A binder for this site on the DUF3343 domain-containing protein from Clostridia has to cover greasy and polar groups together. The target's hydrophobic I16, V31 and M44 share a surface with its polar S11, T12 and H13 and its acidic D19 and D28, and burying polar groups is costly unless they find partners. The binder is a nanobody, numbered sequentially along its chain, as is the target. All structures and binding outcomes here are computed, not measured.

Target sequence: MNEMYIISFNSTHQAIKCDKLFGKNEMDYTVLPTPREITQSCGMSIAFAIEDIDNIKEIINQNQIEYKGIYKIYKQDGKKQVEEIN

Starting nanobody: QVQLVESGGGLVQAGGSLRLSCAASGRTDGILLMGWFRQAPGKEREFVAVVLTVNNGTDYAHSVKGRFTISRDNAKNTVYLQMNSLKPEDTAVYYCAVMRLEPTGKTRWYWGQGTQVTVSS

Computed backbone of the complex, before any changes:
Amino acid sequence: MNEMYIISFNSTHQAIKCDKLFGKNEMDYTVLPTPREITQSCGMSIAFAIEDIDNIKEIINQNQIEYKGIYKIYKQDGKKQVEEIN
Amino acid sequence: QVQLVESGGGLVQAGGSLRLSCAASGRTDGILLMGWFRQAPGKEREFVAVVLTVNNGTDYAHSVKGRFTISRDNAKNTVYLQMNSLKPEDTAVYYCAVMRLEPTGKTRWYWGQGTQVTVSS
């Protein structure tokens, strides 16, 4: 599978908050350094299953988590593409 | 398994300084971040500071920014917290923590036993 969905954060502290919350909700996710394709933003991102996007948005809203964006990363014609999803 | 040992806590007067240390041992490959949390009596454990191993990027809780500095010694798998301009509200048990990327591809948190910091007026 050449696609990945991630949420990137404004700070590492916010990423840590989400890691705790996603773990409490027993979600399938992985913490990773923010990919270069997204920006020079320093910190951590969380990769998640697209099926959980509504649950993720609810958790973020209920806990007032500050984040940078939610992105799809995939390959098209051999090149990595980054698409912000709303 | 990662083992974490904190040191450097103690009693200090307001306005003073302390330096906490935390040495990581055991399975230290795959550590993504190292940091400090604290817990005052009757309160939830709260974030204090963190440093990323990939680029040494740091982040701080608003209550300590400008007063505390996190740093690490990559060669020793050791993280430090320099605490300056201490206030009584900084009184807490300070816990070292690391997040490690396990061989399974999942992350896991490891915690130290904590070191007491008491700031008197």

Each step edits the running best, initially the starting nanobody.

Step 1 is M99→Y in CDR3, where the methionine lies against the target's D19 and V31. The short version: likely much worse binding, by prediction. No reliable complex emerges, perhaps because a rigid ring cannot follow the path of a flexible chain. The edit is dropped.

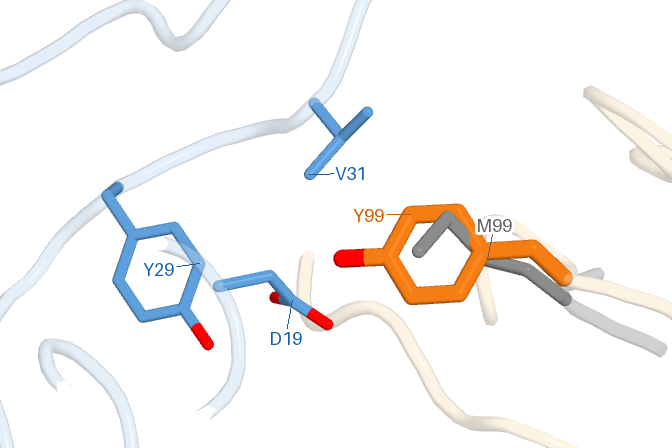
M99→Y near the target's D19, Y29 and V31, with the old side chain gray, the new one orange and target residues blue. Dashes in these pictures mark polar contacts in a single prediction; the text follows the consensus of the predictions, so the two can differ.

Step 2 makes T107→L, replacing a CDR3 threonine that touches the target's V31. With this edit, the complex is expected to form far less readily. The binding mode becomes uncertain and the edit is discarded. Leucine might suit a valine neighbor, but it adds bulk and removes a hydroxyl near the target's D19.

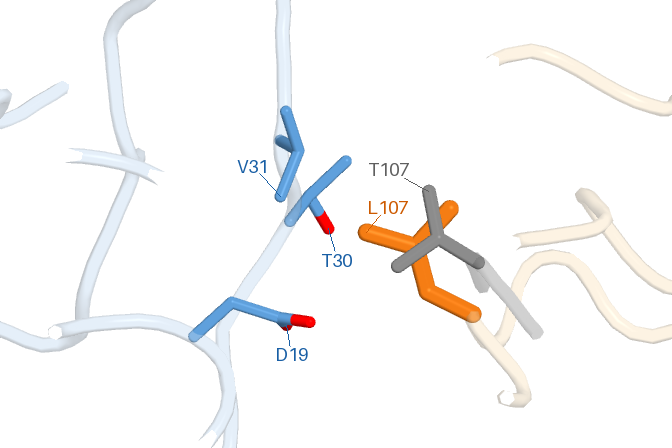
T107→L with the target's D19, T30 and V31.

Step 3 combines M99→W/K106→Y. The methionine meets the target's D19 and V31, while the CDR3 lysine forms a salt bridge with target D28 and a hydrogen bond to the Y29 backbone. The computed verdict is strongly detrimental. The pair gives no dependable pose and is set aside; crowding or the lost charge could be responsible.

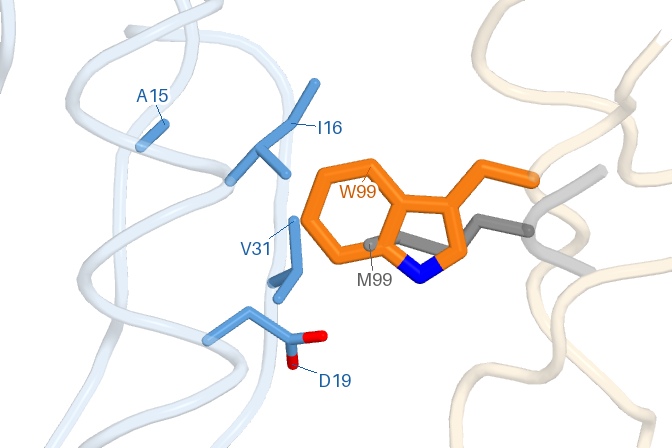
M99→W among the target's A15, I16, D19 and V31.

Step 4 changes CDR2 with L52→F/D59→S. The leucine rests on the target's G43 and M44, and the aspartate hydrogen-bonds to target S11 and the backbone of T12 and H13. The model indicates a probable severe impairment, so neither edit stays. With the placement unresolved, a bulkier ring and a shorter polar group are both suspects.

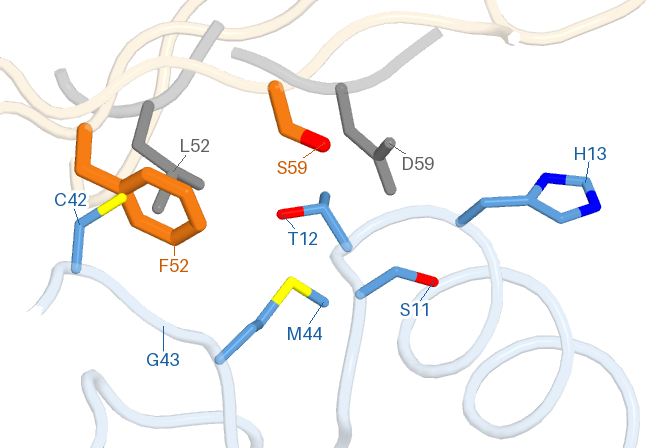
L52→F/D59→S beside the target's S11 to H13 and C42 to M44.

Step 5 is W109→Y in CDR3, where the indole covers the target's I16 and hydrogen-bonds to its D19. The predicted binding outlook is sharply negative. No convincing complex remains, and tryptophan is retained. Tyrosine is also an aromatic donor, but its size and shape probably cannot serve both partners at once.

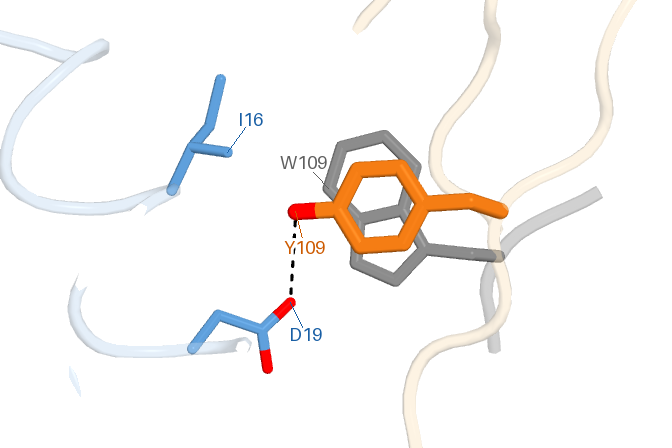
W109→Y with the target's I16 and D19.

Step 6 pairs L32→N/G105→R. The CDR1 leucine only grazes the target's V31 and M44, and the CDR3 glycine just reaches its T30. The pair is predicted to weaken binding greatly. It yields no trustworthy pose and is dropped. Such marginal contacts do not explain the loss, though the loop may need glycine's flexibility.

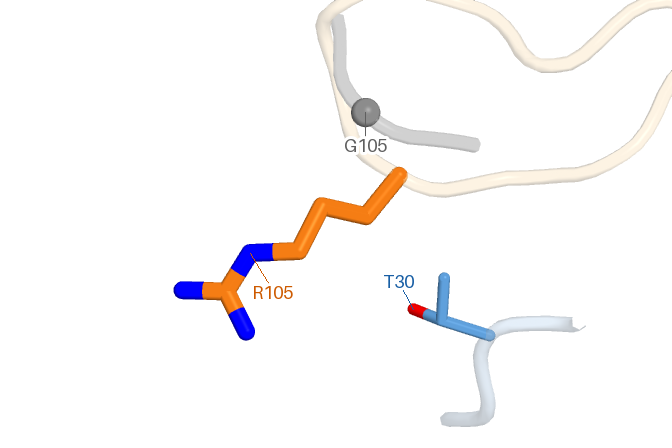
G105→R near the target's T30, overlaid on the earlier design's pose.

Step 7 makes K106→R/W109→M, altering the lysine that engages the target's D28 and Y29 and the tryptophan that spans its I16 and D19. In short, modelled binding is much worse. The nanobody has no settled position, and the edits are discarded. Arginine keeps the charge in a different shape, while methionine gives up the ring and its donor; either could matter.

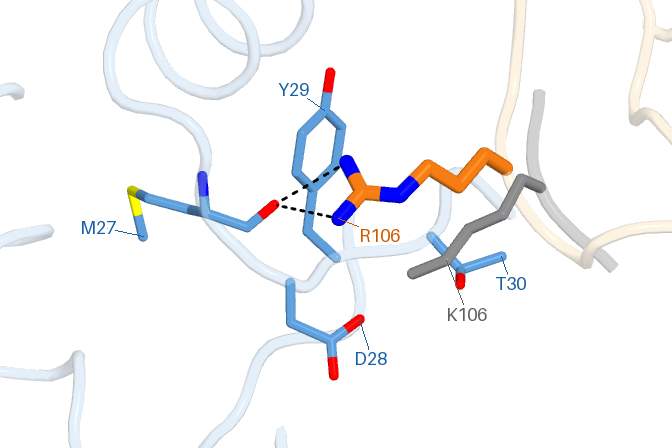
K106→R alongside the target's M27, D28, Y29 and T30.

Step 8 tries T107→I at the threonine touching the target's V31. The complex is predicted to form much less readily. Its geometry is uncertain, and threonine stays. Isoleucine preserves threonine's branching, so this result and the leucine one suggest that a larger, purely nonpolar group is unsuitable here.

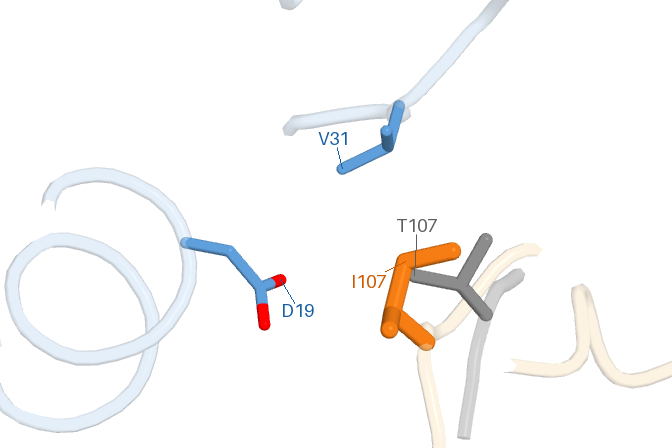
T107→I with the target's D19 and V31.

Step 9 applies D59→S alone, replacing the carboxylate bonded to the target's S11, T12 and H13. The model judges the variant highly detrimental. No reliable pose is found, and the edit is dropped. Serine probably lacks the reach and charge to hold this helix start, and its loss could by itself account for step 4.

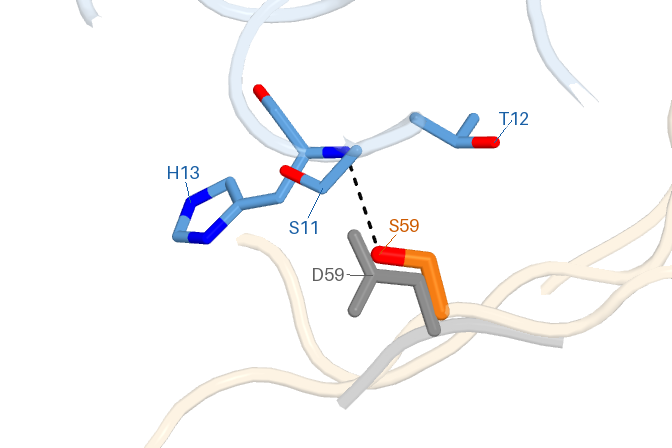
D59→S facing the target's S11, T12 and H13.

Step 10 is M99→H/T107→K. Both original residues touch the target's V31, and the methionine also meets its D19. The prediction is a probable major impairment, and the pair is rejected. No credible arrangement results, suggesting that any attraction to the target's D19 fails to offset a poorer fit around its V31.

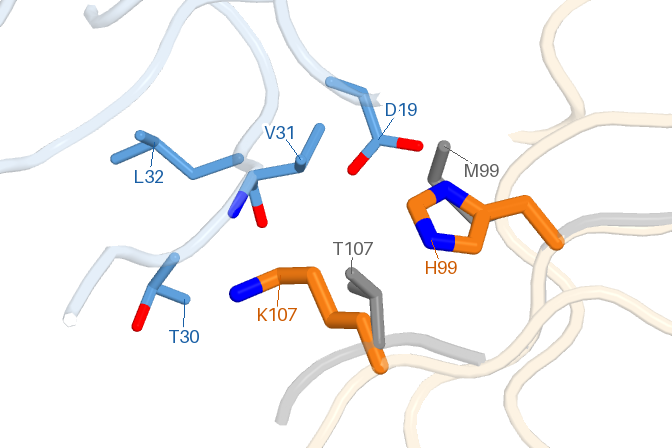
M99→H/T107→K near the target's D19, T30, V31 and L32, overlaid on the earlier design's pose.

Step 11 joins V50→M/W109→N. The CDR2 valine sits against the target's T12 and I16, and the tryptophan against its I16 and D19. The computed outlook is strongly negative. The complex is poorly defined and neither edit is kept. Losing the indole is a plausible cause, although the longer methionine may contribute.

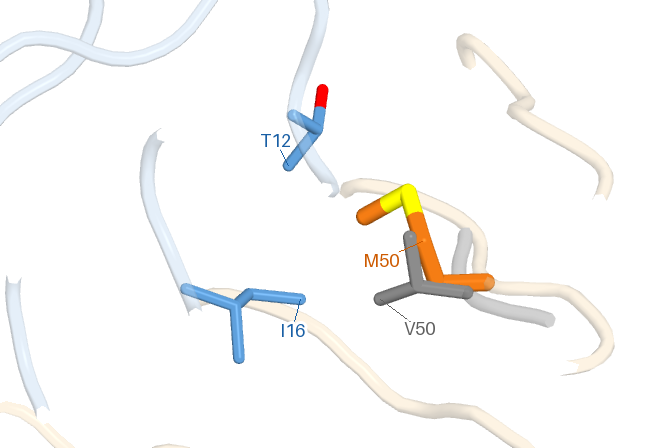
V50→M with the target's T12 and I16.

Step 12 makes V50→Y at the same contact with the target's T12 and I16. The edit is expected to weaken binding markedly. It leaves no dependable pose and is discarded, probably because the space against the target's helix is too tight for a ring.

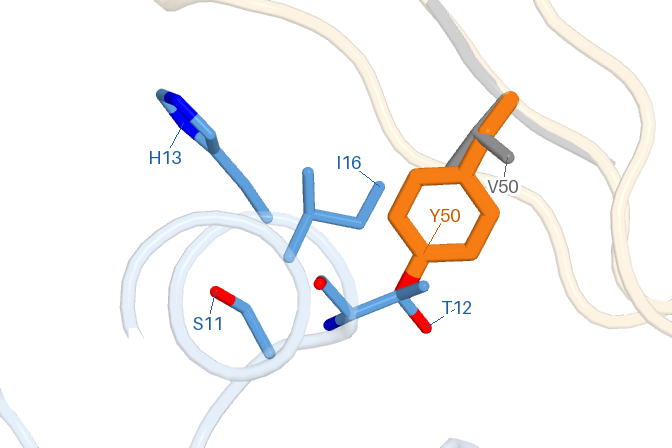
V50→Y near the target's S11, T12, H13 and I16, overlaid on the earlier design's pose.

Step 13 combines V50→T/N55→L in CDR2. The valine touches the target's T12 and I16, and the asparagine its C42. The short version is likely better binding in the model, and this becomes the running best. Binder T50 keeps the T12 contact but leaves I16, L55 still meets C42, and binder D59 now also presses against T12. Threonine may offer valine's size with a polarity suited to its neighbor, but the two edits cannot be separated.

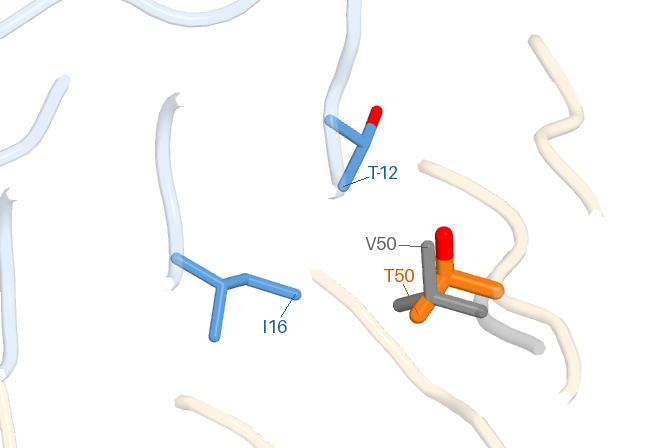
V50→T with the target's T12 and I16.

Step 14 is L33→N/G57→P. In the running best, the CDR1 leucine contacts the target's I16 and M44, while the CDR2 glycine skims its C42. The complex is expected to form far less readily. No clear pose survives, and both edits are dropped. An amide between hydrophobic partners or a proline-stiffened loop could explain this.

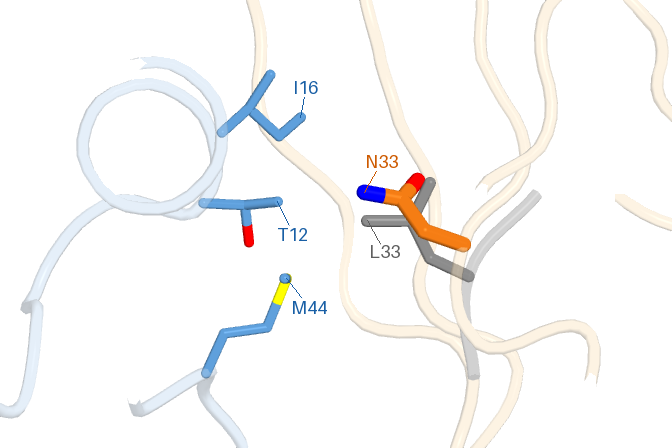
L33→N among the target's T12, I16 and M44.

Step 15 makes L52→A/K106→W. The leucine now lies along the target's C42, G43 and M44, and the lysine pairs with its D28. The predicted verdict is severely detrimental. The variant cannot be placed reliably and is set aside, plausibly because it sacrifices both hydrophobic coverage and a salt bridge.

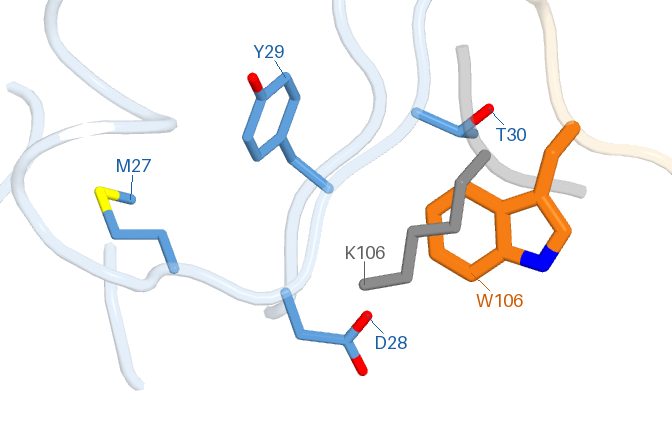
K106→W alongside the target's M27, D28, Y29 and T30.

Step 16 applies T50→V/K106→R to the residues contacting the target's T12 and D28, respectively. A large impairment is probable, according to the model. The pose is again unresolved and the running best stands. Arginine has now appeared in two unfavorable pairs, which casts doubt on it, but the return to valine may share the blame.

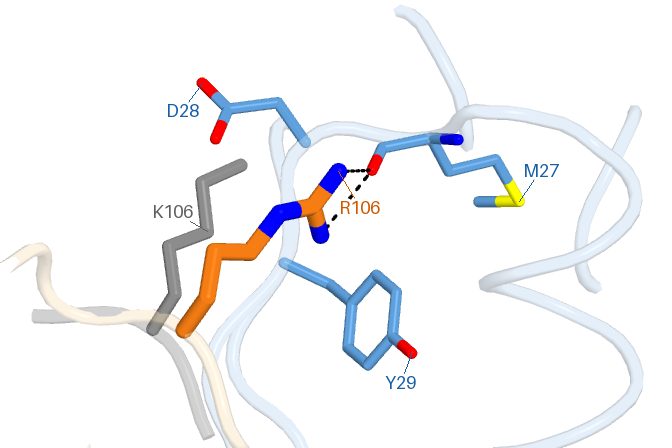
K106→R with the target's M27, D28 and Y29.

Step 17 is L52→I/L55→N, the second edit restoring the original asparagine. Binder L52 touches the target's C42, G43 and M44, and L55 its C42. The predicted outlook is positive, and the pair is carried forward. I52 keeps G43 and M44, while N55 covers C42. In CDR1, L32 gains contact with the target's V31 and M44, and L33 with its T12, while binder M99 leaves M44. Isoleucine's branching may let the loops settle differently, though neither edit is tested alone.

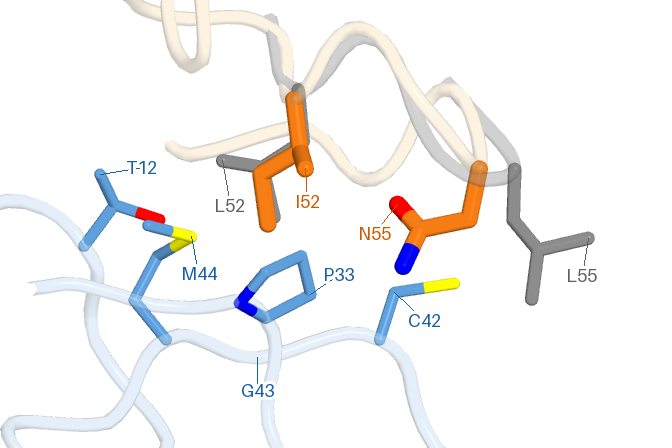
L52→I/L55→N near the target's T12, P33, C42, G43 and M44.

Step 18 makes L33→G, removing a side chain that now touches the target's T12, I16 and M44. This is predicted to weaken binding substantially. No reliable complex forms in the model, and leucine stays. Glycine presumably leaves a hole in the hydrophobic center, consistent with the asparagine variant of step 14.

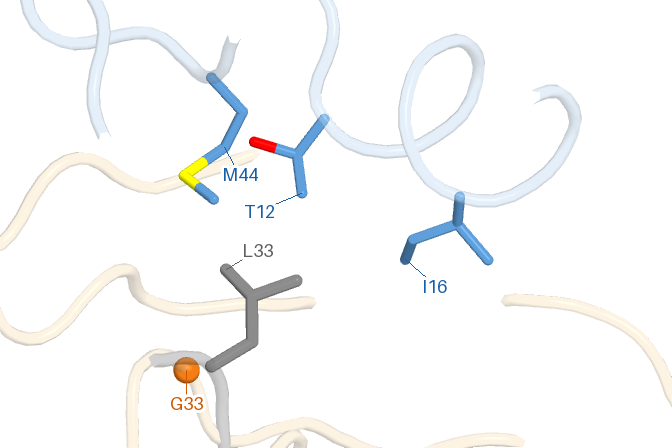
L33→G near the target's T12, I16 and M44, overlaid on the earlier design's pose.

Step 19 is T107→N. At this point the threonine hydrogen-bonds to the target's D19 and touches its V31. In brief, predicted binding is better, and the edit is kept. Asparagine stays against V31 and trades the D19 bond for one to the V31 backbone. Binder L32 loses its hold on V31 and M44, and D59 its nonpolar contact with T12. The amide probably satisfies an exposed strand edge, which leucine and isoleucine side chains cannot do.

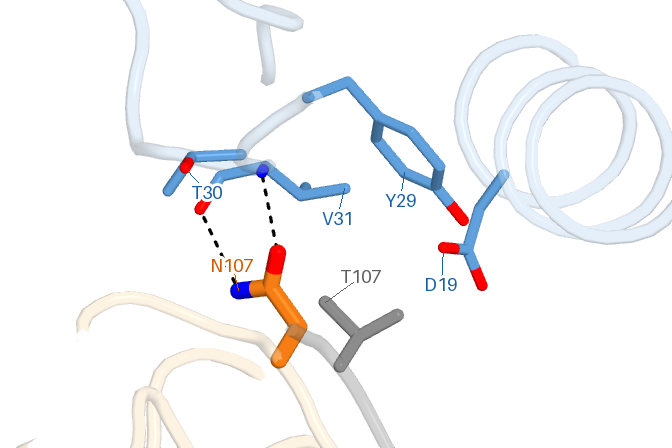
T107→N with the target's D19, Y29, T30 and V31.

The best design overall carries V50→T/L52→I/T107→N. It has a confidently modelled interface and is predicted to bind far better than the start.

Final nanobody: QVQLVESGGGLVQAGGSLRLSCAASGRTDGILLMGWFRQAPGKEREFVATVITVNNGTDYAHSVKGRFTISRDNAKNTVYLQMNSLKPEDTAVYYCAVMRLEPTGKNRWYWGQGTQVTVSS

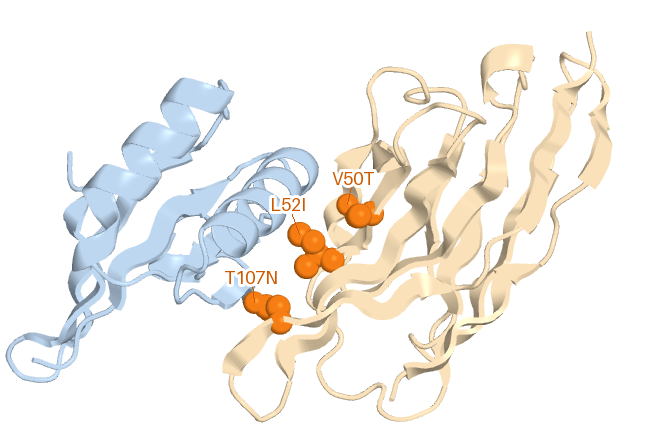
The final complex, with the target pale blue, the binder pale orange and the side chains that differ from the start as orange spheres.

The predictions favor a closely fitted hydrophobic center with precise polar contacts around it. The binder's L33, F37, F47 and W109 cover the target's I16, with W109 also bonding to D19. Binder I52 lies against the target's G43 and M44, and flexible M99 against its V31. Around these, the predictions favor an aspartate at binder position 59 for the target's S11 to H13, a compact threonine at 50 beside T12, and an amide at 107 for the V31 backbone. Lysine at 106 pairs with the target's D28, although it was only ever replaced alongside other edits.

The changes to avoid, on these predictions, are rings at binder positions 50 and 99, larger nonpolar chains at 107, shrinking L33 or D59, and replacing W109. The favored edits all stay close to the size of the residues they replace, but similar size alone does not ensure a fit.